Design review of a minibinder against a Leptospira DUF1877 family protein

Target, a DUF1877 family protein from Leptospira: MQTPFNIYFHPNELEGTAYIEFLPGNYLGKCWNENSIFLDENTFSIFEDVFEEIIESYDHYAFQELSESKFDVLLQSLGIRLEEIRNDSLFSKSGKTLSLPEKELIQKEIQSNKEGAIEVLERFTLWIQELKKQNIALSILGI

Starting binder: MIEEIVDELYEIAEESKEENGIYDISRRDVEDVIKQYSDDDLSEDEIDDIMREALTNLRERIRQ

Co-folded model of the target and the binder:
Amino acid sequence: MQTPFNIYFHPNELEGTAYIEFLPGNYLGKCWNENSIFLDENTFSIFEDVFEEIIESYDHYAFQELSESKFDVLLQSLGIRLEEIRNDSLFSKSGKTLSLPEKELIQKEIQSNKEGAIEVLERFTLWIQELKKQNIALSILGI
Amino acid sequence: MIEEIVDELYEIAEESKEENGIYDISRRDVEDVIKQYSDDDLSEDEIDDIMREALTNLRERIRQ
């Protein structure tokens, strides 16, 4: 059975509560914002380690902010992950904070639906590029 | 009423974490809890507004 990888662009699409929210701008005391995108934990796991490397003291459950000054590094790292997936060379240039069991699990999930992983990562990357063009910081609201 | 809703949602989320490893509540279950603590028939928009406020409080509580 193929593992679904989904990106949601409106809170009305969510079937439950366990979604990481990517909110343009600062957290102002409200979750499930209209301009946010959402990933379930399995989908986010494809590239969560990229955020672990960029955000000091990254915490999966925290509400943390990524300043616009970090978007170039973020986009570079996402591009590397996308290239790795496309070329069947996952973690050849990245994943240094991941344990071997973590890498094996992620590789298994991606192998079950390579095209879905590529599509999500491409769409997420494009969305980040748009934020960079607008000079908007990013809030990552964990769960 | 919002505090009571959040208290019950937190209990459900903790059970899900213990059983399934994630803090998850289905959309239907959230709506049911909201309706349980509401005296009036609520429109779809009113339920959505309450849901977002309750989920914000729930997420704040979980991240603490």

All structures and binding outcomes described here were computed, and none was measured.

Round 1. With the starting binder as the template, Thr56 to Ala and Arg59 to Phe in helix 3 were expected to reduce affinity. Thr56 had hydrogen-bonded to the backbone of target Cys31, and Arg59 to that of target Tyr19, Leu141 and Gly142. Both replacements still lay against the target, but their nonpolar side chains could not make these bonds, which probably accounted for the decline.

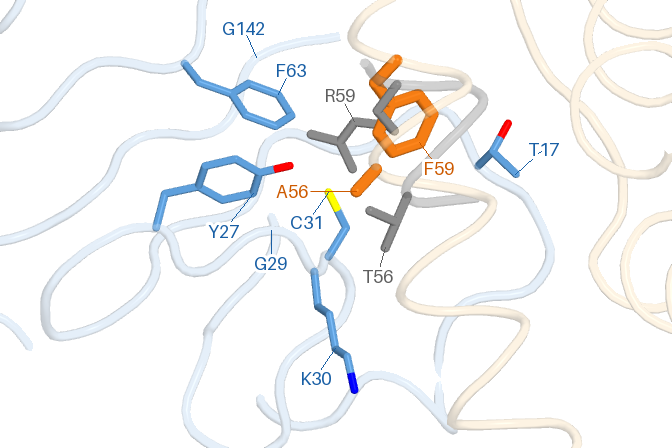
Arg59 to Phe and Thr56 to Ala, with old side chains in gray, new ones in orange, and target residues including Thr17, Cys31 and Phe63 in blue. Only one of the repeated predictions is pictured each time, with dashes for its possible hydrogen bonds; the text counts only contacts that most of the models share.

Round 2. Glu60 to Val and Arg63 to Ala, near the end of helix 3, gave a design predicted to bind far worse. Val60 rested on target Phe63 but gave up the glutamate's hydrogen bond and packing with target Tyr27. Ala63 left target Phe63 and only grazed Tyr61. Losing the polar link to Tyr27 was a plausible cause, although the mutations were not separated.

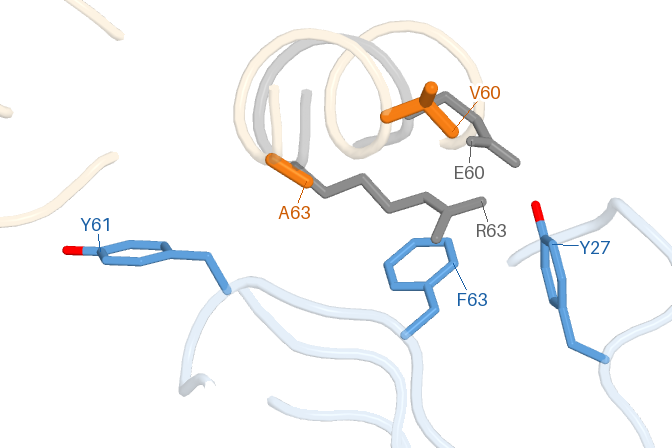
Glu60 to Val and Arg63 to Ala beside target Tyr27, Tyr61 and Phe63.

Round 3. Glu60 to Phe and Arg63 to Val were expected to reduce affinity sharply. No reliable bound structure emerged, so new contacts could not be assessed. Phenylalanine could not have reproduced the hydrogen bond from Glu60 to target Tyr27, which may have contributed.

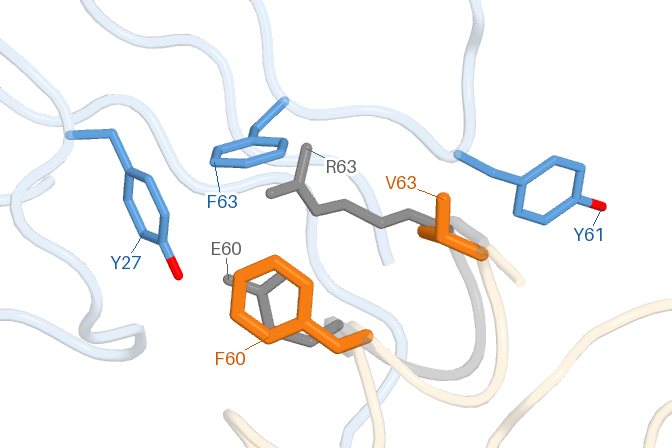
Glu60 to Phe and Arg63 to Val, shown with target Tyr27, Tyr61 and Phe63.

Round 4. Asp24 to Gly in the binder's loop, with Arg52 to Thr and Leu55 to Lys in helix 3, led to much worse predicted binding. The binder could not be placed with confidence. Glycine removed a side chain that had hydrogen-bonded to target Thr17 and Ala18, while lysine put a charge where leucine had met target Thr17 and Trp32. Either could have hurt, as could losing the salt bridge from Arg52 to target Glu34.

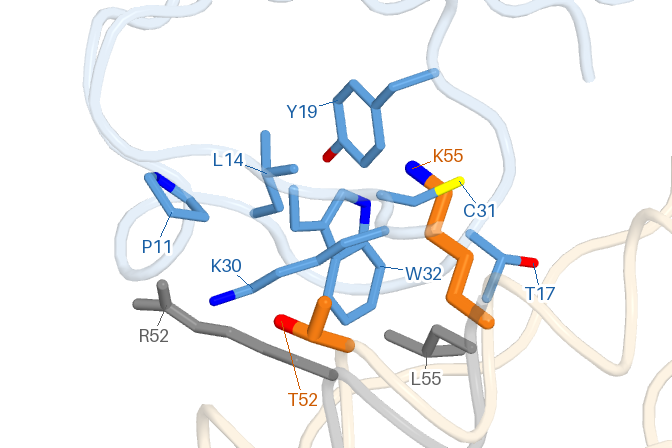
Arg52 to Thr and Leu55 to Lys near target Pro11, Thr17, Lys30 and Trp32.

Round 5. Arg52 to Gln and Arg59 to Lys were expected to enhance affinity, and both entered the template. Gln52 gave up the salt bridge to target Glu34 but hydrogen-bonded to the backbone of target Cys31 and Trp32. Being neutral, it may also have relieved repulsion from target Lys30. Lys59 stayed against target Cys31 and Phe63 and now bonded to the backbone of target Thr17. Neither mutation could be credited alone.

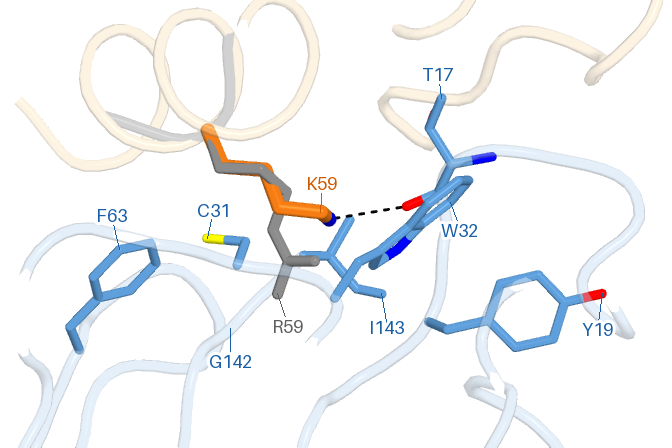
Arg59 to Lys among target Thr17, Tyr19, Cys31, Phe63 and Gly142.

Round 6. A design with Ile25 to Asn in the loop and Arg27 to Met in helix 2 was predicted to bind worse than the new template. Both positions kept their main-chain bonds, to target Thr17 and Glu15 respectively. Methionine, however, lacked the donors with which Arg27 had reached the backbone of target Pro11 and Leu14, a likely cost. Binder Met51 also lost contact with target Trp32.

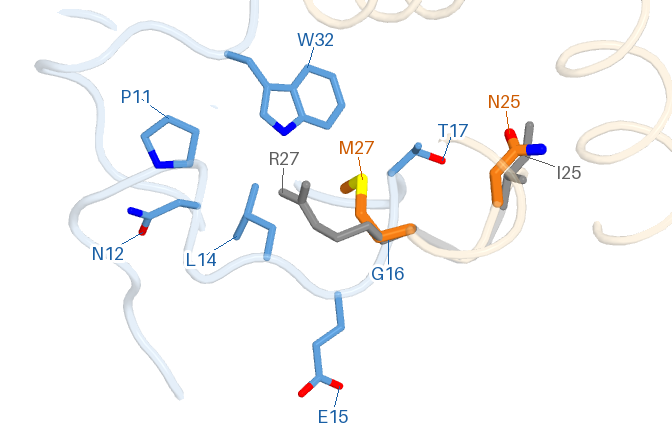
Arg27 to Met and Ile25 to Asn alongside target Pro11, Leu14, Glu15 and Thr17.

Round 7. Lys17 to Trp in helix 1 and Lys59 to Thr were expected to reduce affinity greatly, and the modelled complex was unreliable. Binder Lys17 had hydrogen-bonded to target Tyr61, and Lys59 to the backbone of target Thr17. Threonine was perhaps too short to span that gap, though the bulky tryptophan could equally have been responsible.

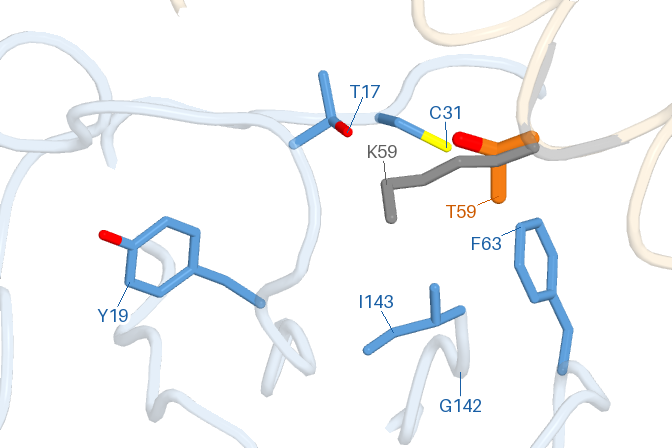
Lys59 to Thr with target Thr17, Tyr19, Cys31 and Phe63.

Round 8. With Leu55 to Tyr and Thr56 to Met, the binder was predicted to bind far worse, and its placement was uncertain. The original pair had sat against target Thr17, Lys30, Cys31 and Trp32. Larger side chains may have crowded this surface, and methionine had no hydroxyl to offer the Cys31 backbone.

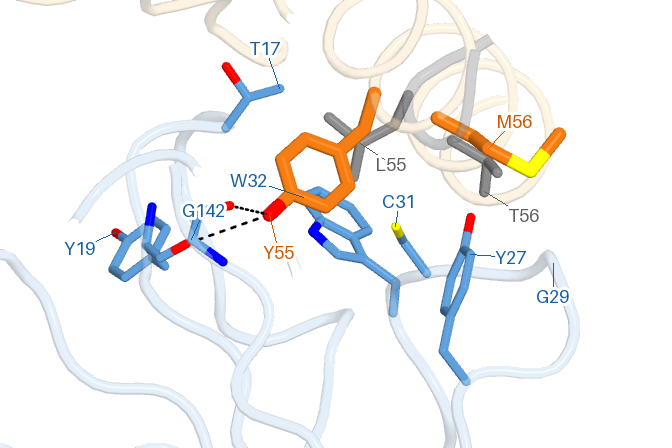
Leu55 to Tyr and Thr56 to Met near target Thr17, Cys31 and Trp32.

Round 9. Arg27 to Tyr and Leu55 to Phe brought a large expected reduction in affinity. Without a trustworthy complex, the cause remained conjecture. Both original residues had touched target Trp32, where rigid rings might have fitted poorly, and tyrosine was unlikely to match arginine's bonds to the target backbone.

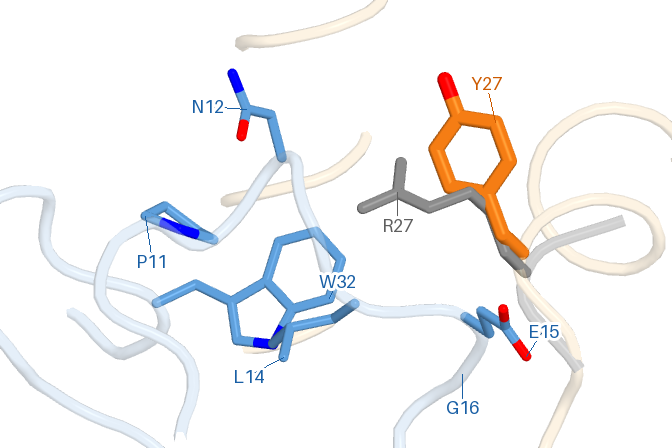
Arg27 to Tyr beside target Pro11, Leu14, Glu15 and Trp32.

Round 10. Ile25 to Val and Ser26 to Pro in the loop, together with Arg63 to Ala, gave a design predicted to bind better, which became the template. Val25 kept its main-chain bonds to target Thr17 and added packing there, and binder Leu58 joined it. Pro26, like serine, only brushed target Glu15 and Gly16, so any benefit may have come from stiffening the loop. Ala63 stayed against target Phe63, and its acceptance here pointed toward Glu60 as the costly loss in round 2.

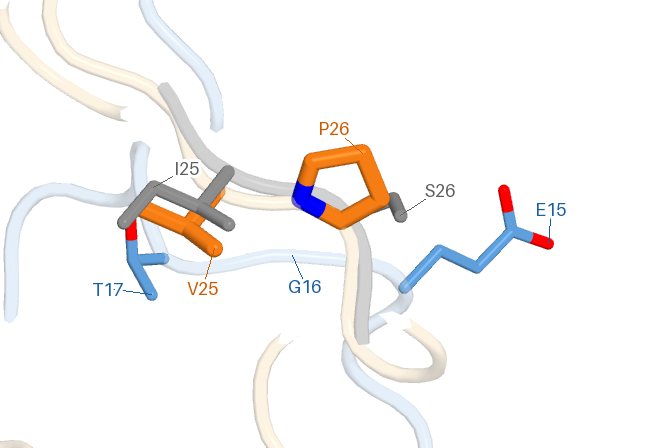
Ile25 to Val and Ser26 to Pro along target Glu15, Gly16 and Thr17.

Round 11. Tyr23 to Phe, Arg27 to Val and Leu58 to Ile were expected to reduce affinity substantially. In the loop, Phe23 preserved the contact with target Tyr61. Val27 lost the hydrogen bonds to the backbone of target Pro11 and Leu14, and Ile58 in helix 3 no longer reached target Thr17. These losses seemed the likelier causes.

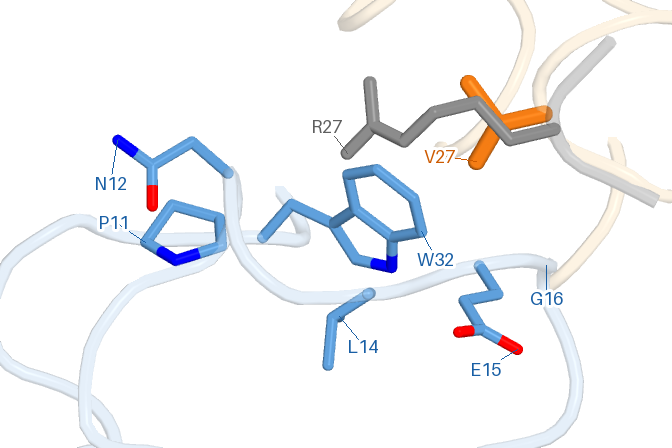
Arg27 to Val with target Pro11, Asn12, Leu14, Glu15 and Trp32.

Round 12. Ile22 to Thr and Leu55 to Val were expected to enhance affinity, and both were carried forward. In the loop, Ile22 had lain against target Ala18, Glu41 and Ile143, whereas threonine hydrogen-bonded to Glu41, plausibly a better match for a carboxylate. The smaller Val55 let go of target Thr17 but kept Trp32. Each mutation's share of the gain was unresolved.

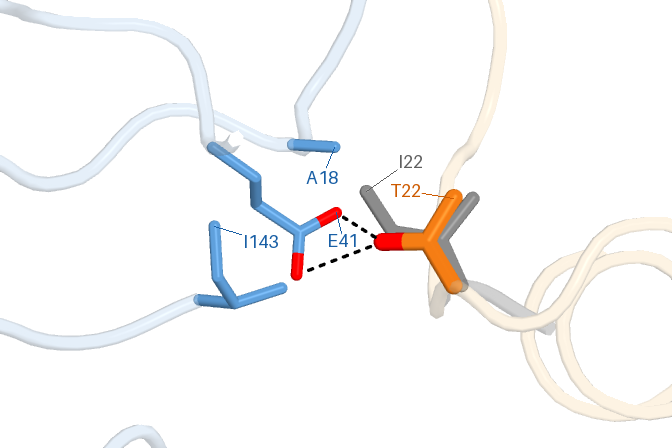
Ile22 to Thr near target Ala18, Glu41 and Ile143.

Round 13. Ile47 to Leu and Met51 to Glu in helix 3 left predicted affinity essentially unchanged, and the template was retained. Neither residue at position 47 had a lasting contact with the target. Glu51 leaned on target Trp32 as methionine had, suggesting that the carbon portion of either side chain sufficed.

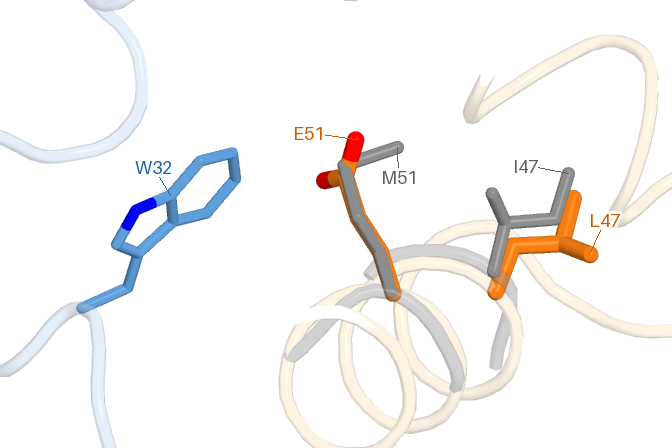
Met51 to Glu and Ile47 to Leu, shown with target Trp32.

Round 14. The reversions Val55 to Leu and Ala63 to Arg produced a design predicted to bind worse. Leu55 regained target Thr17, Arg63 remained on target Phe63, and some packing returned elsewhere, while binder Ile62 lost target Tyr61. The contacts did not clearly explain the decline.

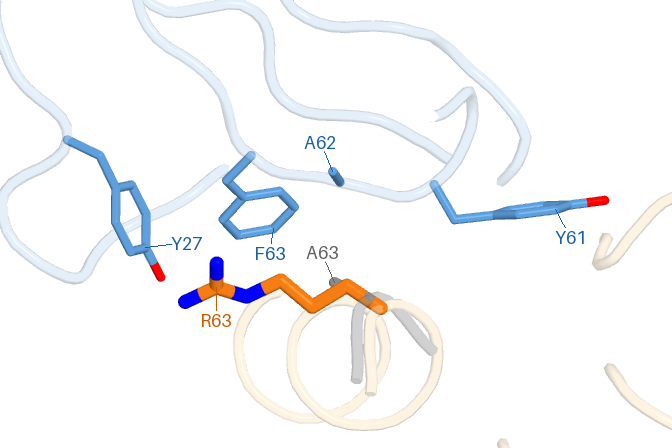
Ala63 to Arg beside target Tyr27, Tyr61, Ala62 and Phe63.

Round 15. Arg27 to Lys and Thr56 to Val were expected to reduce affinity steeply. Lys27 still bonded to the backbone of target Pro11 but lost Leu14, along with the packing on Asn12 and Trp32. Val56 kept threonine's shape but not its bond to the backbone of target Cys31, and binder Gln52 lost its bond there too. Similar charge and shape were apparently not enough without the same hydrogen bonds.

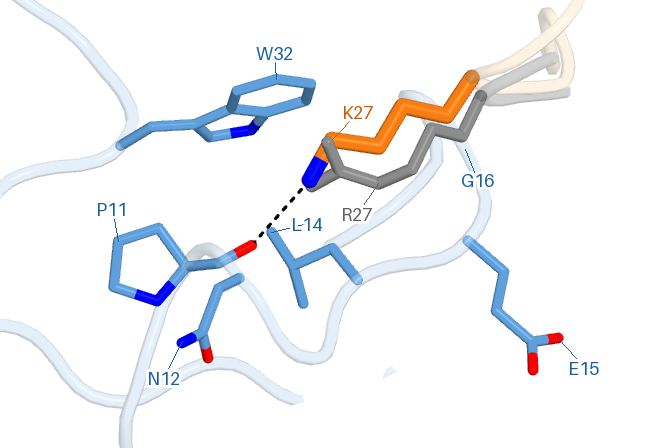
Arg27 to Lys among target Pro11, Asn12, Leu14, Glu15 and Trp32.

Round 16. After Gln52 to Trp and Glu60 to Ile, predicted binding was far worse. Trp52 spread over target Pro11, Cys31 and Trp32 but forfeited the bond to the Cys31 backbone. Ile60 scarcely reached target Tyr27 and Phe63. The added hydrophobic surface seemingly failed to make up for the lost polar contacts.

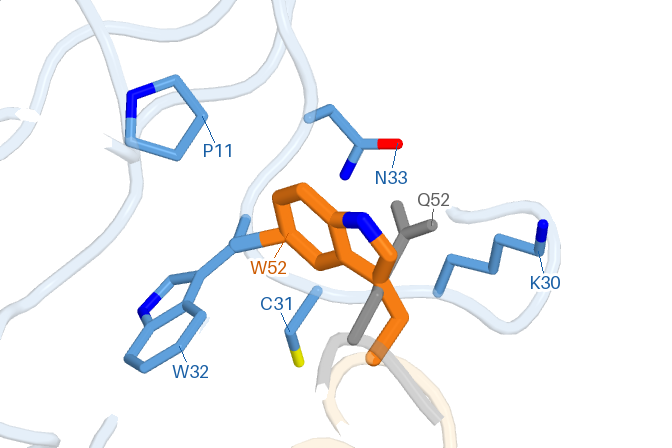
Gln52 to Trp near target Pro11, Lys30, Cys31 and Trp32.

Round 17. Val25 to Ser, Lys59 to Arg and Glu60 to Phe yielded a design predicted to bind much worse. Ser25 retained the main-chain bonds to target Thr17. Arg59 exchanged the backbone of target Thr17 for that of Leu141, keeping the bonds to Tyr19 and Gly142 that lysine made in this template. Phe60 lost the bond to target Tyr27 and only skimmed Phe63, a likely contributor. Binder Leu58 and Ile62 also came away from the target.

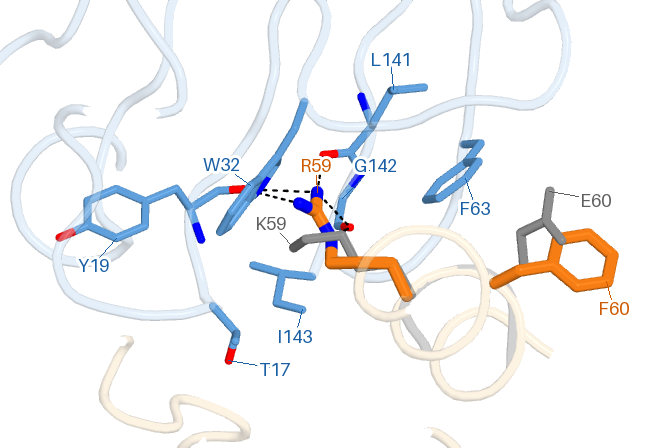
Lys59 to Arg and Glu60 to Phe with target Thr17, Tyr19, Phe63, Leu141 and Gly142.

Round 18. Val55 to Ile and Ala63 to Asp were expected to reduce affinity. Ile55 touched target Trp32 just as valine had, while Asp63 shifted from target Phe63 to Ala62. A carboxylate may have been a poor partner for the aromatic ring, although the extra bulk at position 55 could also have mattered.

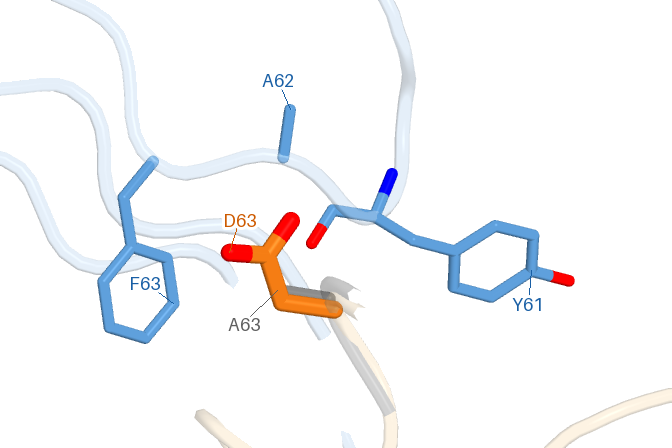
Ala63 to Asp alongside target Tyr61, Ala62 and Phe63.

The best design was the template from round 12, which had a confidently modelled interface and was predicted to bind far better than the starting binder. It carried Ile22 to Thr, Ile25 to Val, Ser26 to Pro, Arg52 to Gln, Leu55 to Val, Arg59 to Lys and Arg63 to Ala.

Final binder: MIEEIVDELYEIAEESKEENGTYDVPRRDVEDVIKQYSDDDLSEDEIDDIMQEAVTNLKERIAQ

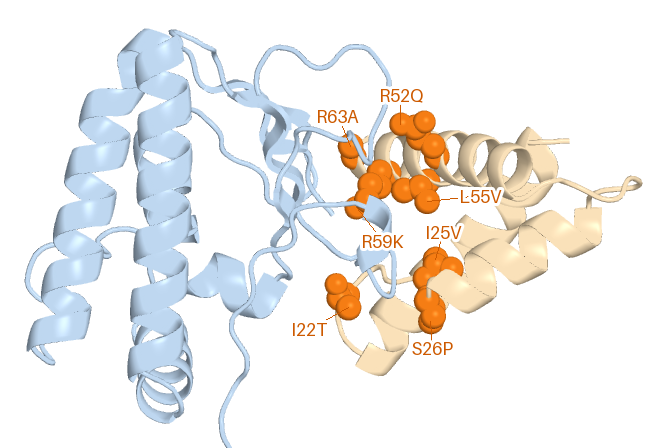
The whole final complex, with the target in pale blue, the binder in pale orange and the side chains that differ from the start as orange spheres.

Overall, the predictions favored a binder that hydrogen-bonded to the target's backbone, though mutations always came in groups and each positional preference was an inference. Binder Asp24 and the main chain of residue 25 held the target around Thr17. Binder Arg27 reached target Pro11 and Leu14, Gln52 and Thr56 bonded to target Cys31, and Lys59 extended to target Thr17, Tyr19 and Gly142. These sites appeared to want arginine at 27, a neutral polar group at 52, a small hydroxyl-bearing residue at 56 and a long, flexible donor at 59. Around them, binder Lys17, Thr22 and Glu60 supplied polar partners for target Tyr61, Glu41 and Tyr27, respectively.

For packing, the predictions favored compact side chains, with binder Val55 on target Trp32 and Ala63 on target Phe63. Proline was accommodated at binder position 26, and positions 47 and 51 tolerated the substitutions tried. The changes to avoid were bulky or charged residues at binder position 55 and replacements of Arg27, Thr56 or Glu60, since every design carrying one was predicted to bind worse than its template.